Nanobody designs against tellurite resistance protein TerB

The target is the tellurite resistance protein TerB from Aureimonas, or possibly one domain of it.

Target sequence: MTAPVDPEISALIGEVIAADLLKPNSPELAVARLVATKGQGALDAQERDIFERLVLPILAKPLRDQVAIASILRRGGYVPRKIQY

Starting nanobody, numbered sequentially along the chain: EVQLVESGGGVVQPGGSLRLSCAASGFWIFFYAMYWYRQAAGIERELIASIDHSGSISYVKSVKGRFTISRDNSENTMYLQMNSLRAEDTGLYYCAKSFRPLVPVSDVPLLSFMYWGQGTLVTVSS

Here is the predicted structure of the unmutated complex.
């Protein structure tokens, strides 16, 4: 098994797969696995469409949200929320 | 290992054209913001063109309409087509890669947080 050329992207896709964010036995899951090993450039036109519509938005959103939340917690930040009544 | 290798520079007359290439290894260019910079003697590097993962493109005013950035993700290579070259386009041209993936062209790049090639020289002289 050869090491991926872009390990940062391969790891990100692996996190999305492990979190069950793609339907089981779906074309988008198969495409995500192919990109994780061979990159987006290895896809044909149909696979590229699937990737860009169904996988790429997930890669972009969870990372940004997680980075924002982790930033707040790392600064010792309190989400200022008075006890709700 | 991240590597960027620029090529395609040379000597041309004003009004001429050149096509620069940036061959990348160690990462997949699709996922990163990729940039062209140039540096004339005695001047700081100038950002001239950008492309991001969404295909969004940005140019500085001095090259807009004359230069075209593009990429071939299957060859992991970025290009800069330079037309209508002028003497003020003379300089060393570098490609650069954003440090993190999925950075949009709208973010201002920090020079200290990018990977760089060694550059290719473009000389426009009569």
């Amino acid at each position: 098994m050869t090491a991926p050329v872009d390990p940062e992207i391969s790891a990100l896709i692996g996190e999305v797969i492990a979190a069950d964010l793609l339907k089981p036995n779906s074309p988008e899951l198969a495409v995500a696995r192919l990109v994780a090993t061979k990159g987006q450039g290895a896809l044909d036109a149909q696979e590229r469409d699937i990737f860009e519509r169904l996988v790429l938005p997930i890669l972009a959103k969870p990372l940004r949200d997680q980075v924002a939340i982790a930033s707040i917690l790392r600064r010792g930040g309190y989400v200022p929320r008075k006890i709700q009544y | 290992e991240v590597q960027l290798v620029e090529s395609g520079g040379g000597v041309v007359q004003p009004g001429g054209s050149l096509r620069l290439s940036c061959a990348a290894s160690g990462f997949w260019i699709f996922f990163y913001a990729m940039y062209w910079y140039r540096q004339a003697a005695g001047i700081e590097r100038e950002l001239i063109a950008s492309i991001d993962h969404s295909g969004s493109i940005s140019y500085v005013k001095s090259v807009k309409g004359r230069f075209t950035i593009s990429r071939d993700n299957s060859e992991n290579t970025m290009y800069l087509q330079m037309n209508s070259l002028r003497a003020e386009d003379t300089g060393l041209y570098y490609c650069a890669k954003s440090f993190r993936p999925l950075v949009p062209v709208s973010d201002v790049p920090l020079l200290s947080f990018m990977y760089w090639g060694q550059g290719t020289l473009v000389t426009v002289s009569s």

All structures and outcomes here are computed predictions rather than measurements, and real binding may differ.

1. What does Phe27Asn, in the binder's CDR1, do to the starting design? It is predicted to diminish binding greatly, and the start remains the parent sequence. Phe27 only grazes target Val5 and Asp6, yet with a small polar asparagine there, the nanobody cannot be placed reliably on the target. Such light contact hardly explains the loss, so the ring may help to shape CDR1.

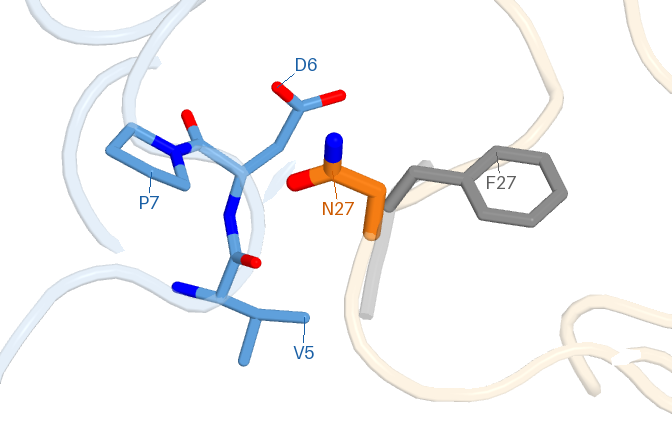
Phe27Asn overlaid on the parent's pose, with the old side chain in gray, the new one in orange and target Val5, Asp6 and Pro7 in blue. Each close-up shows one of several predicted models, with close polar atoms joined by dashes; the text follows the consensus of the predictions, so the two can differ.

2. How does the design with Leu111Glu in CDR3 fare? This edit is predicted to boost binding and becomes part of the parent sequence. Neither leucine nor glutamate makes lasting contact with the target, so the interface offers no explanation. A charged side chain may simply suit this part of the loop better than a greasy one.

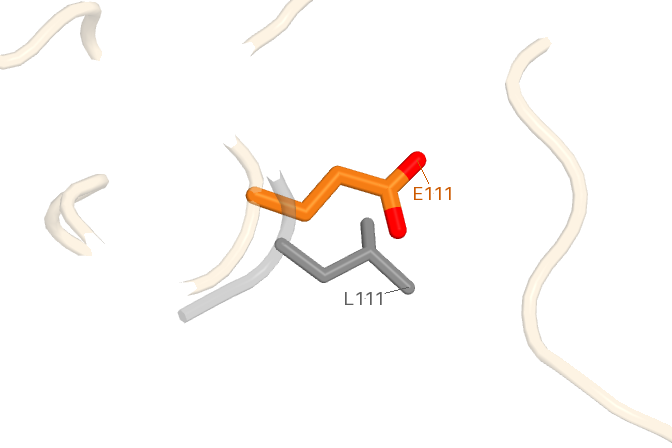
Leu111Glu, with no target residue near enough to be drawn.

3. With Glu111 in the binder, what is the effect of Phe27Asn? Binding is again predicted to diminish sharply, and the edit is dropped. In this parent Phe27 rests against target Asp6, while the asparagine design has no dependable binding position. Whatever the ring supplies, the change in CDR3 does not appear to replace it.

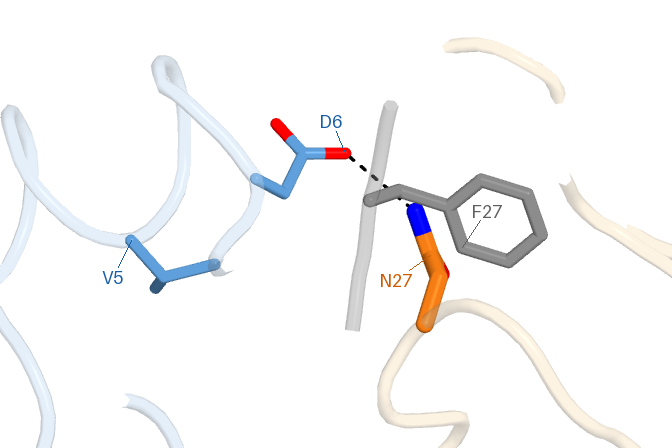
Phe27Asn beside target Val5 and Asp6.

4. What follows from His53Tyr in CDR2? Tyrosine is predicted to boost binding, and this design becomes the parent sequence. Both rings lie against target Leu56, and binder Trp28 now also touches target Val35. The larger tyrosine ring probably gives the nonpolar leucine a better packing surface than the imidazole of histidine does.

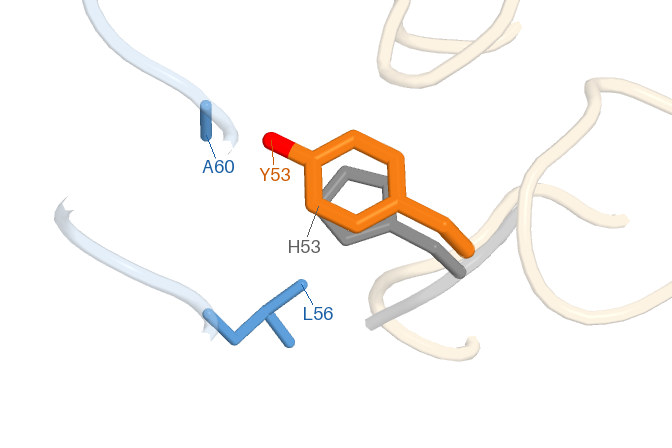
His53Tyr with target Leu56 and Ala60.

5. How does Pro101Arg in CDR3 compare with the parent sequence? It is predicted to diminish binding severely and is not kept. Pro101 sits against Glu8 and Ile9 on a target helix, whereas the arginine design has no convincing placement. Although arginine could in principle pair with the glutamate, the site seems to favor proline's compact shape or the restraint it puts on the loop.

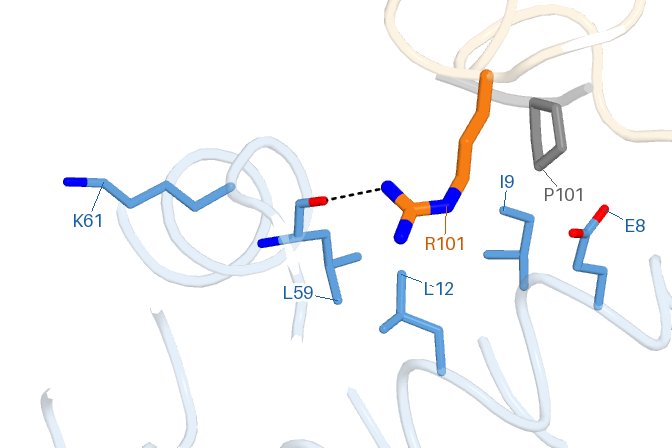
Pro101Arg among target Glu8, Ile9, Leu12, Leu59 and Lys61.

6. What happens with Phe30Trp in CDR1? The edit is predicted to diminish binding greatly, so Phe30 stays. Phenylalanine touches target Gln40 and Leu56, while tryptophan keeps Gln40 and exchanges Leu56 for Phe51 and Glu52. Nearby, binder Trp28 loses target Thr37 and binder Phe31 loses target Gln40. Hydrogen bonding to Gln40 also changes, with binder Asn73 switching to its backbone and binder Asn76 joining in. The bulky indole may be unsettling its neighbors.

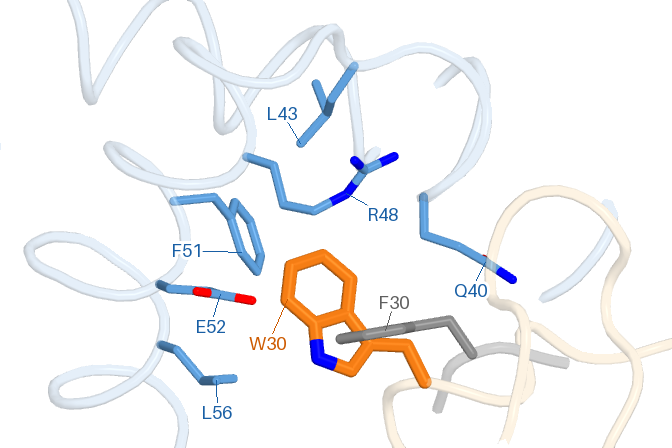
Phe30Trp with target Gln40, Leu43, Arg48, Phe51, Glu52 and Leu56.

7. Where does Trp28Thr in CDR1 leave the design? Binding is predicted to diminish steeply, and the parent sequence stands. Trp28 spreads across target Val5, Asp6, Ile9 and the stretch from Val35 to Gly39, and its backbone forms a hydrogen bond to Asp6. With threonine, the arrangement of the complex becomes uncertain, plausibly because so short a side chain cannot bridge these parts of the target.

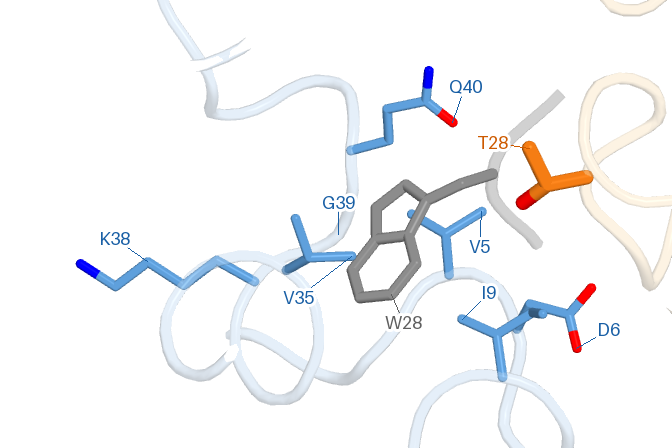
Trp28Thr with target Val5, Asp6, Ile9, Val35, Lys38, Gly39 and Gln40.

8. What do Ser54Arg in CDR2 and Phe99His in CDR3 do together? The pair is predicted to boost binding, and both edits enter the parent sequence. Binder position 54 has no consistent target contact as serine or arginine, and position 99 only brushes target Glu8 with either ring. Histidine may be a more comfortable neighbor for that acid, but the contacts do not explain the gain, and neither edit can be credited alone.

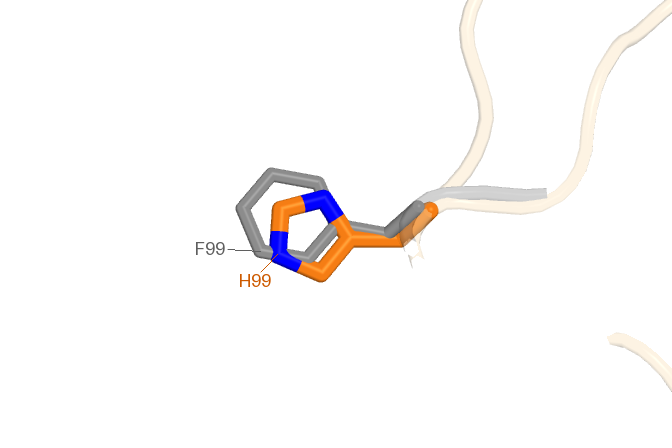
Phe99His, with no target residue close enough to appear.

9. How does the binder respond to Phe30Tyr? Predicted binding is essentially unchanged, and the parent sequence keeps phenylalanine. Tyrosine holds on to target Gln40 and leans on Phe51 in place of Leu56. Since tryptophan also leaves Leu56, its much poorer result more likely comes from its bulk and the accompanying rearrangement than from that lost contact.

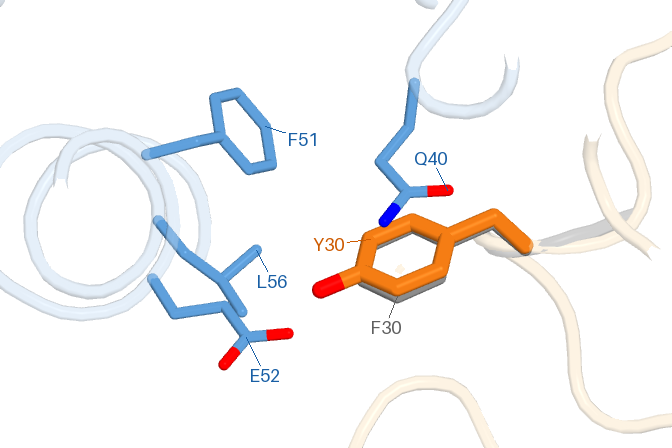
Phe30Tyr near target Gln40, Phe51, Glu52 and Leu56.

10. What is the result of Pro101Trp? Tryptophan is predicted to diminish binding drastically and is set aside. Proline's fit against target Glu8 and Ile9 gives way to a complex with no well-defined arrangement. A large aromatic residue fares much like a long charged one, which points to size or loop geometry more than to charge.

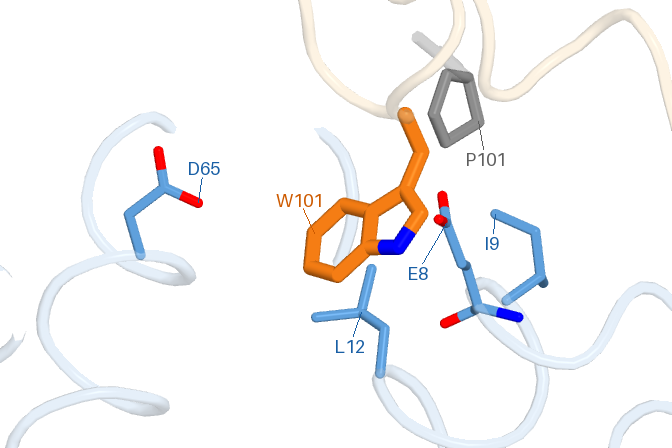
Pro101Trp with target Glu8, Ile9, Leu12 and Asp65.

11. What does Leu102Ile in CDR3 do? It is predicted to diminish binding, so leucine is retained. Leu102 meets target Leu59, and isoleucine keeps that contact while also reaching target Ile9 and Ala60. The contacts therefore do not account for the decline. Isoleucine branches closer to the backbone, which may suit this loop less well.

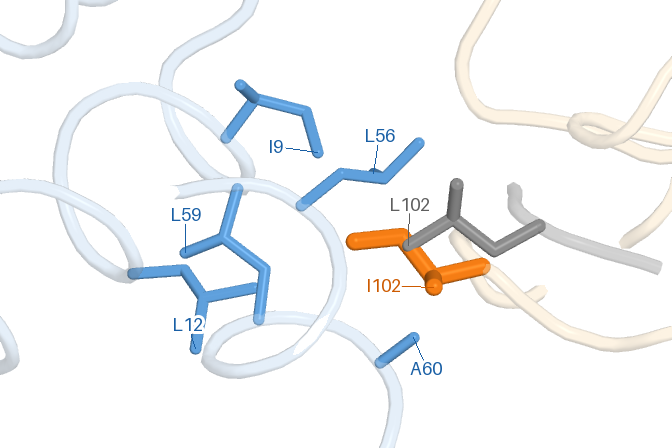
Leu102Ile among target Ile9, Leu12, Leu56, Leu59 and Ala60.

12. How does the design carrying Gly26Met in CDR1 compare? The edit is predicted to leave binding about the same and is not carried forward. Glycine skims target Val5, Asp6 and Pro7, and methionine makes similarly faint contact with Val5 and Asp6. The position seems to lie at the rim of the interface, where an added side chain finds little to grip.

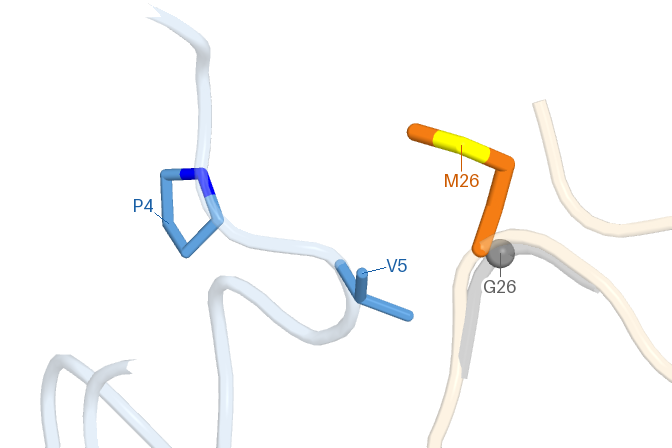
Gly26Met next to target Pro4 and Val5.

13. What comes of Phe27Lys? Lysine is predicted to diminish binding by a wide margin, and Phe27 remains. The ring has only glancing contact with target Val5 and Asp6, but the lysine design cannot be docked with any certainty, even with that aspartate as a possible partner. Together with the asparagine result, this suggests that CDR1 needs a hydrophobic or aromatic residue here for its own structure.

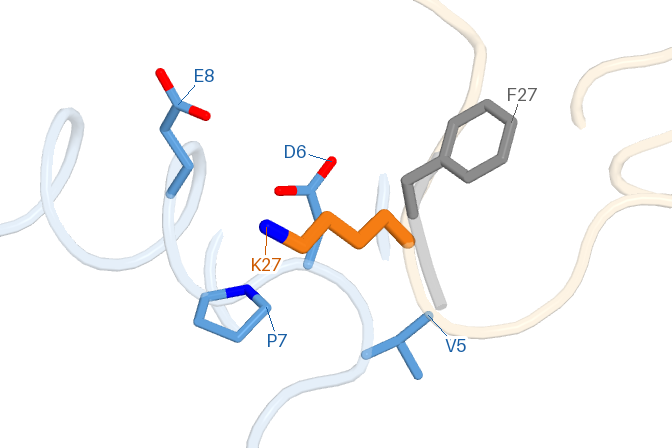
Phe27Lys overlaid on the parent's pose, with target Val5, Asp6, Pro7 and Glu8.

14. What effect does Tyr32Gly in CDR1 have? Binding is predicted to diminish greatly, and the edit is discarded. Tyr32 both presses against target Asp6 and forms a hydrogen bond with it, whereas the glycine design finds no reliable seat on the target. Removing the side chain takes away the ring and hydroxyl together, and may also loosen the loop.

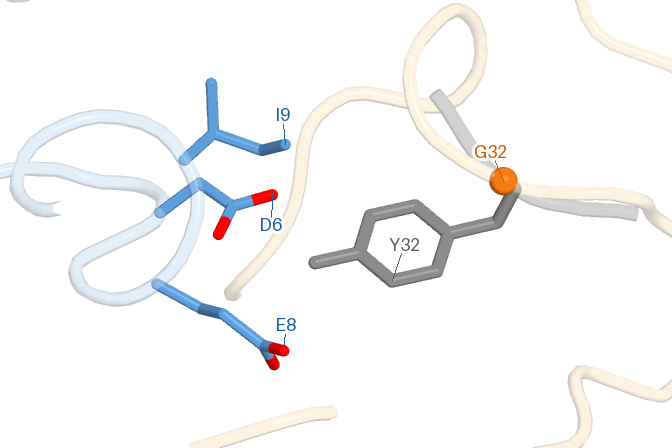
Tyr32Gly overlaid on the parent's pose, with target Asp6, Glu8 and Ile9.

15. How do Trp28Thr and Phe31Tyr act in combination? They are predicted to diminish binding sharply, and neither is kept. The nanobody shifts, and Thr28 retains the packing and backbone hydrogen bond at target Asp6 and bonds to the backbone of target Pro4, but loses the rest of tryptophan's footprint. Binder Phe31 lies against target Ile9, Val35, Gln40 and Phe51, whereas Tyr31 leaves Val35, adds Asp6 and Leu56, and hydrogen-bonds to Gln40. Binder Tyr32 gains a bond to target Glu8 and binder Leu102 reaches target Ile9 and Ala60, while framework Asn73 loses its bond to Gln40. Lost tryptophan packing is a plausible cause, though this design cannot separate the edits.

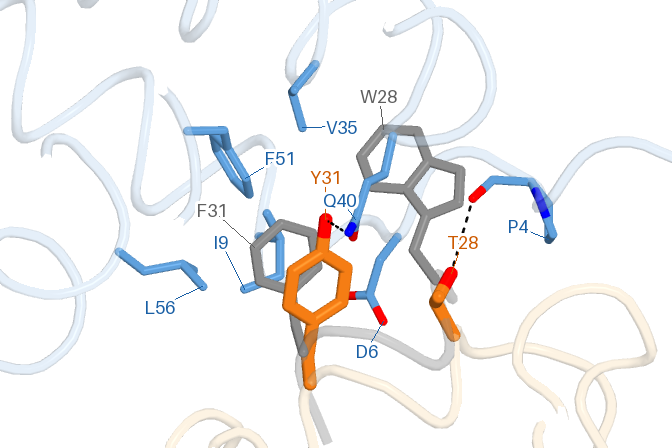
Trp28Thr and Phe31Tyr with target Pro4, Asp6, Ile9, Val35, Gln40, Phe51 and Leu56.

16. What about Trp28Thr paired with Tyr32Ser? This combination is predicted to diminish binding severely, leaving the parent sequence as it is. Both original residues pack against and hydrogen-bond to target Asp6, Trp28 bonding through its backbone. With small hydroxyl side chains in their place, no trustworthy binding position emerges. The aromatic cover around Asp6 probably matters, but each edit's share is unknown.

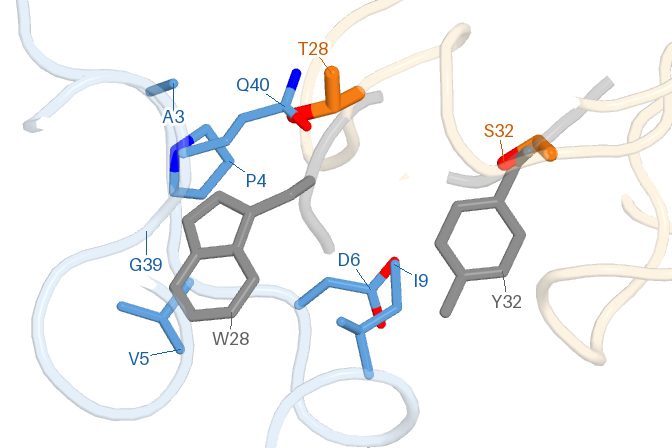
Trp28Thr and Tyr32Ser with target Ala3 to Asp6, Ile9, Gly39 and Gln40.

17. What does Trp28Thr alone do now that the binder carries Arg54 and His99? It is still predicted to diminish binding greatly and is not adopted. In a shifted pose, Thr28 keeps the backbone hydrogen bond to target Asp6 and adds a bond to the backbone of target Pro4, but tryptophan's packing is gone. Binder Phe30 gains target Glu52, binder Phe31 trades target Val35 for Leu56, and binder Tyr32 bonds to target Glu8, while binder Asn73 releases target Gln40. These new contacts apparently cannot replace the indole, and a large loss needs no accompanying edit.

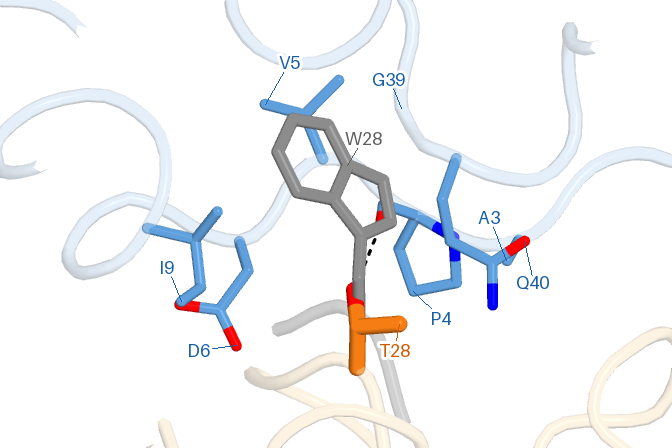
Trp28Thr beside target Ala3 to Asp6, Ile9, Gly39 and Gln40.

18. How does Tyr53Asn in CDR2 turn out? Asparagine is predicted to diminish binding steeply, so tyrosine stays. In this parent Tyr53 covers Leu56 and Ala60 on a helical part of the target, while asparagine scarcely reaches Leu56. As the comparison with histidine also suggests, this nonpolar patch seems to reward a broad aromatic face.

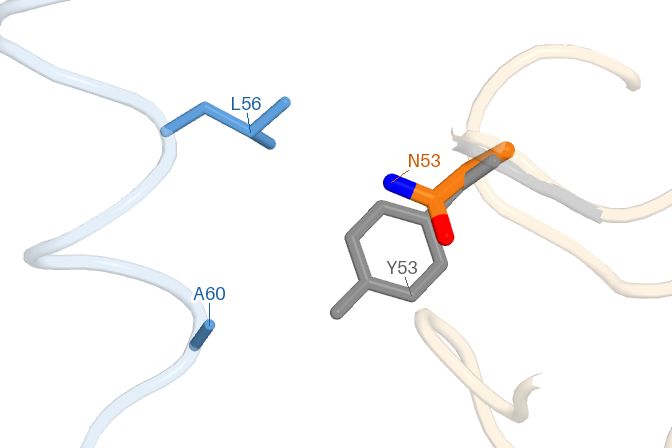
Tyr53Asn facing target Leu56 and Ala60.

19. What is the effect of Trp28Glu? Binding is predicted to diminish, though less than with threonine, and Trp28 is kept. Glutamate preserves contact with target Val5, Asp6 and Gly39, including the backbone bond to Asp6, but loses Ile9 and Ala36 to Lys38. It also lies against target Gln40, hydrogen-bonding to its side chain and to the backbones of Gln40 and Gly41. As the nanobody shifts, its Phe31 exchanges target Val35 for Leu56, its Leu102 gains target Ala60, and its Asn73 loses the bond to Gln40. Glutamate's longer reach and polar bonds may partly offset the missing ring.

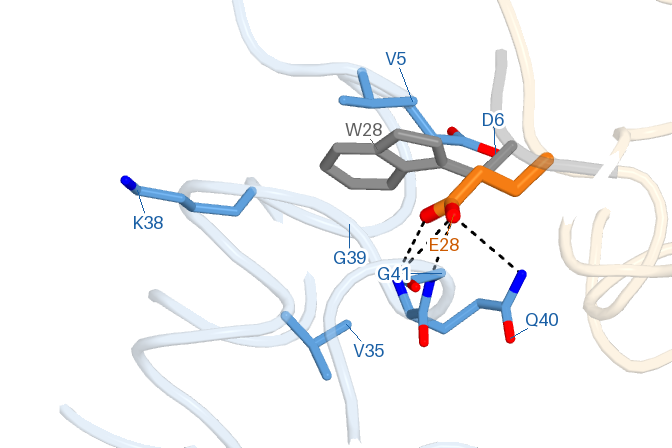
Trp28Glu with target Val5, Asp6, Val35 and Lys38 to Gly41.

The best design overall is design 8, which carries Leu111Glu, His53Tyr, Ser54Arg and Phe99His. Together these edits are predicted to boost binding greatly over the start, and the interface is modelled with confidence.

Final sequence: EVQLVESGGGVVQPGGSLRLSCAASGFWIFFYAMYWYRQAAGIERELIASIDYRGSISYVKSVKGRFTISRDNSENTMYLQMNSLRAEDTGLYYCAKSHRPLVPVSDVPLESFMYWGQGTLVTVSS

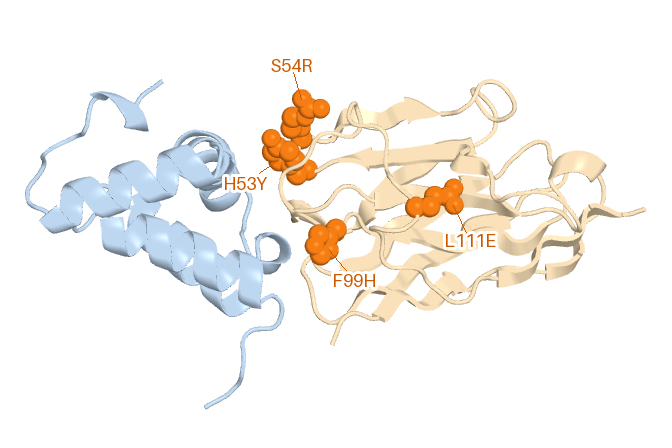
The whole final complex, with the target in pale blue, the binder in pale orange and the side chains that differ from the start as orange spheres.

Against this target, the predictions favor an aromatic CDR1. Binder Trp28 spans target Val5, Asp6, Ile9 and Ala36 to Gly39, while binder Tyr32 gives Asp6 both a ring and a hydrogen bond. Binder position 30 takes phenylalanine or tyrosine, and Phe27 is favored despite its light contact. Binder Phe31 sits among target Ile9, Val35, Gln40 and Phe51, and framework Asn73 bonds to Gln40, though neither is tested alone.

Beyond CDR1, the predictions favor tyrosine at binder position 53 over target Leu56 and Ala60, compact proline at 101 against target Glu8 and Ile9, and leucine over isoleucine at 102 against target Leu59. They also favor binder Glu111 and the pairing of Arg54 with His99, for reasons the contacts do not reveal, and they tolerate methionine at 26. They argue against replacing the binder's rings at 27, 28, 32 or 53 with small or charged side chains, against tryptophan at 30 and against bulky residues at 101.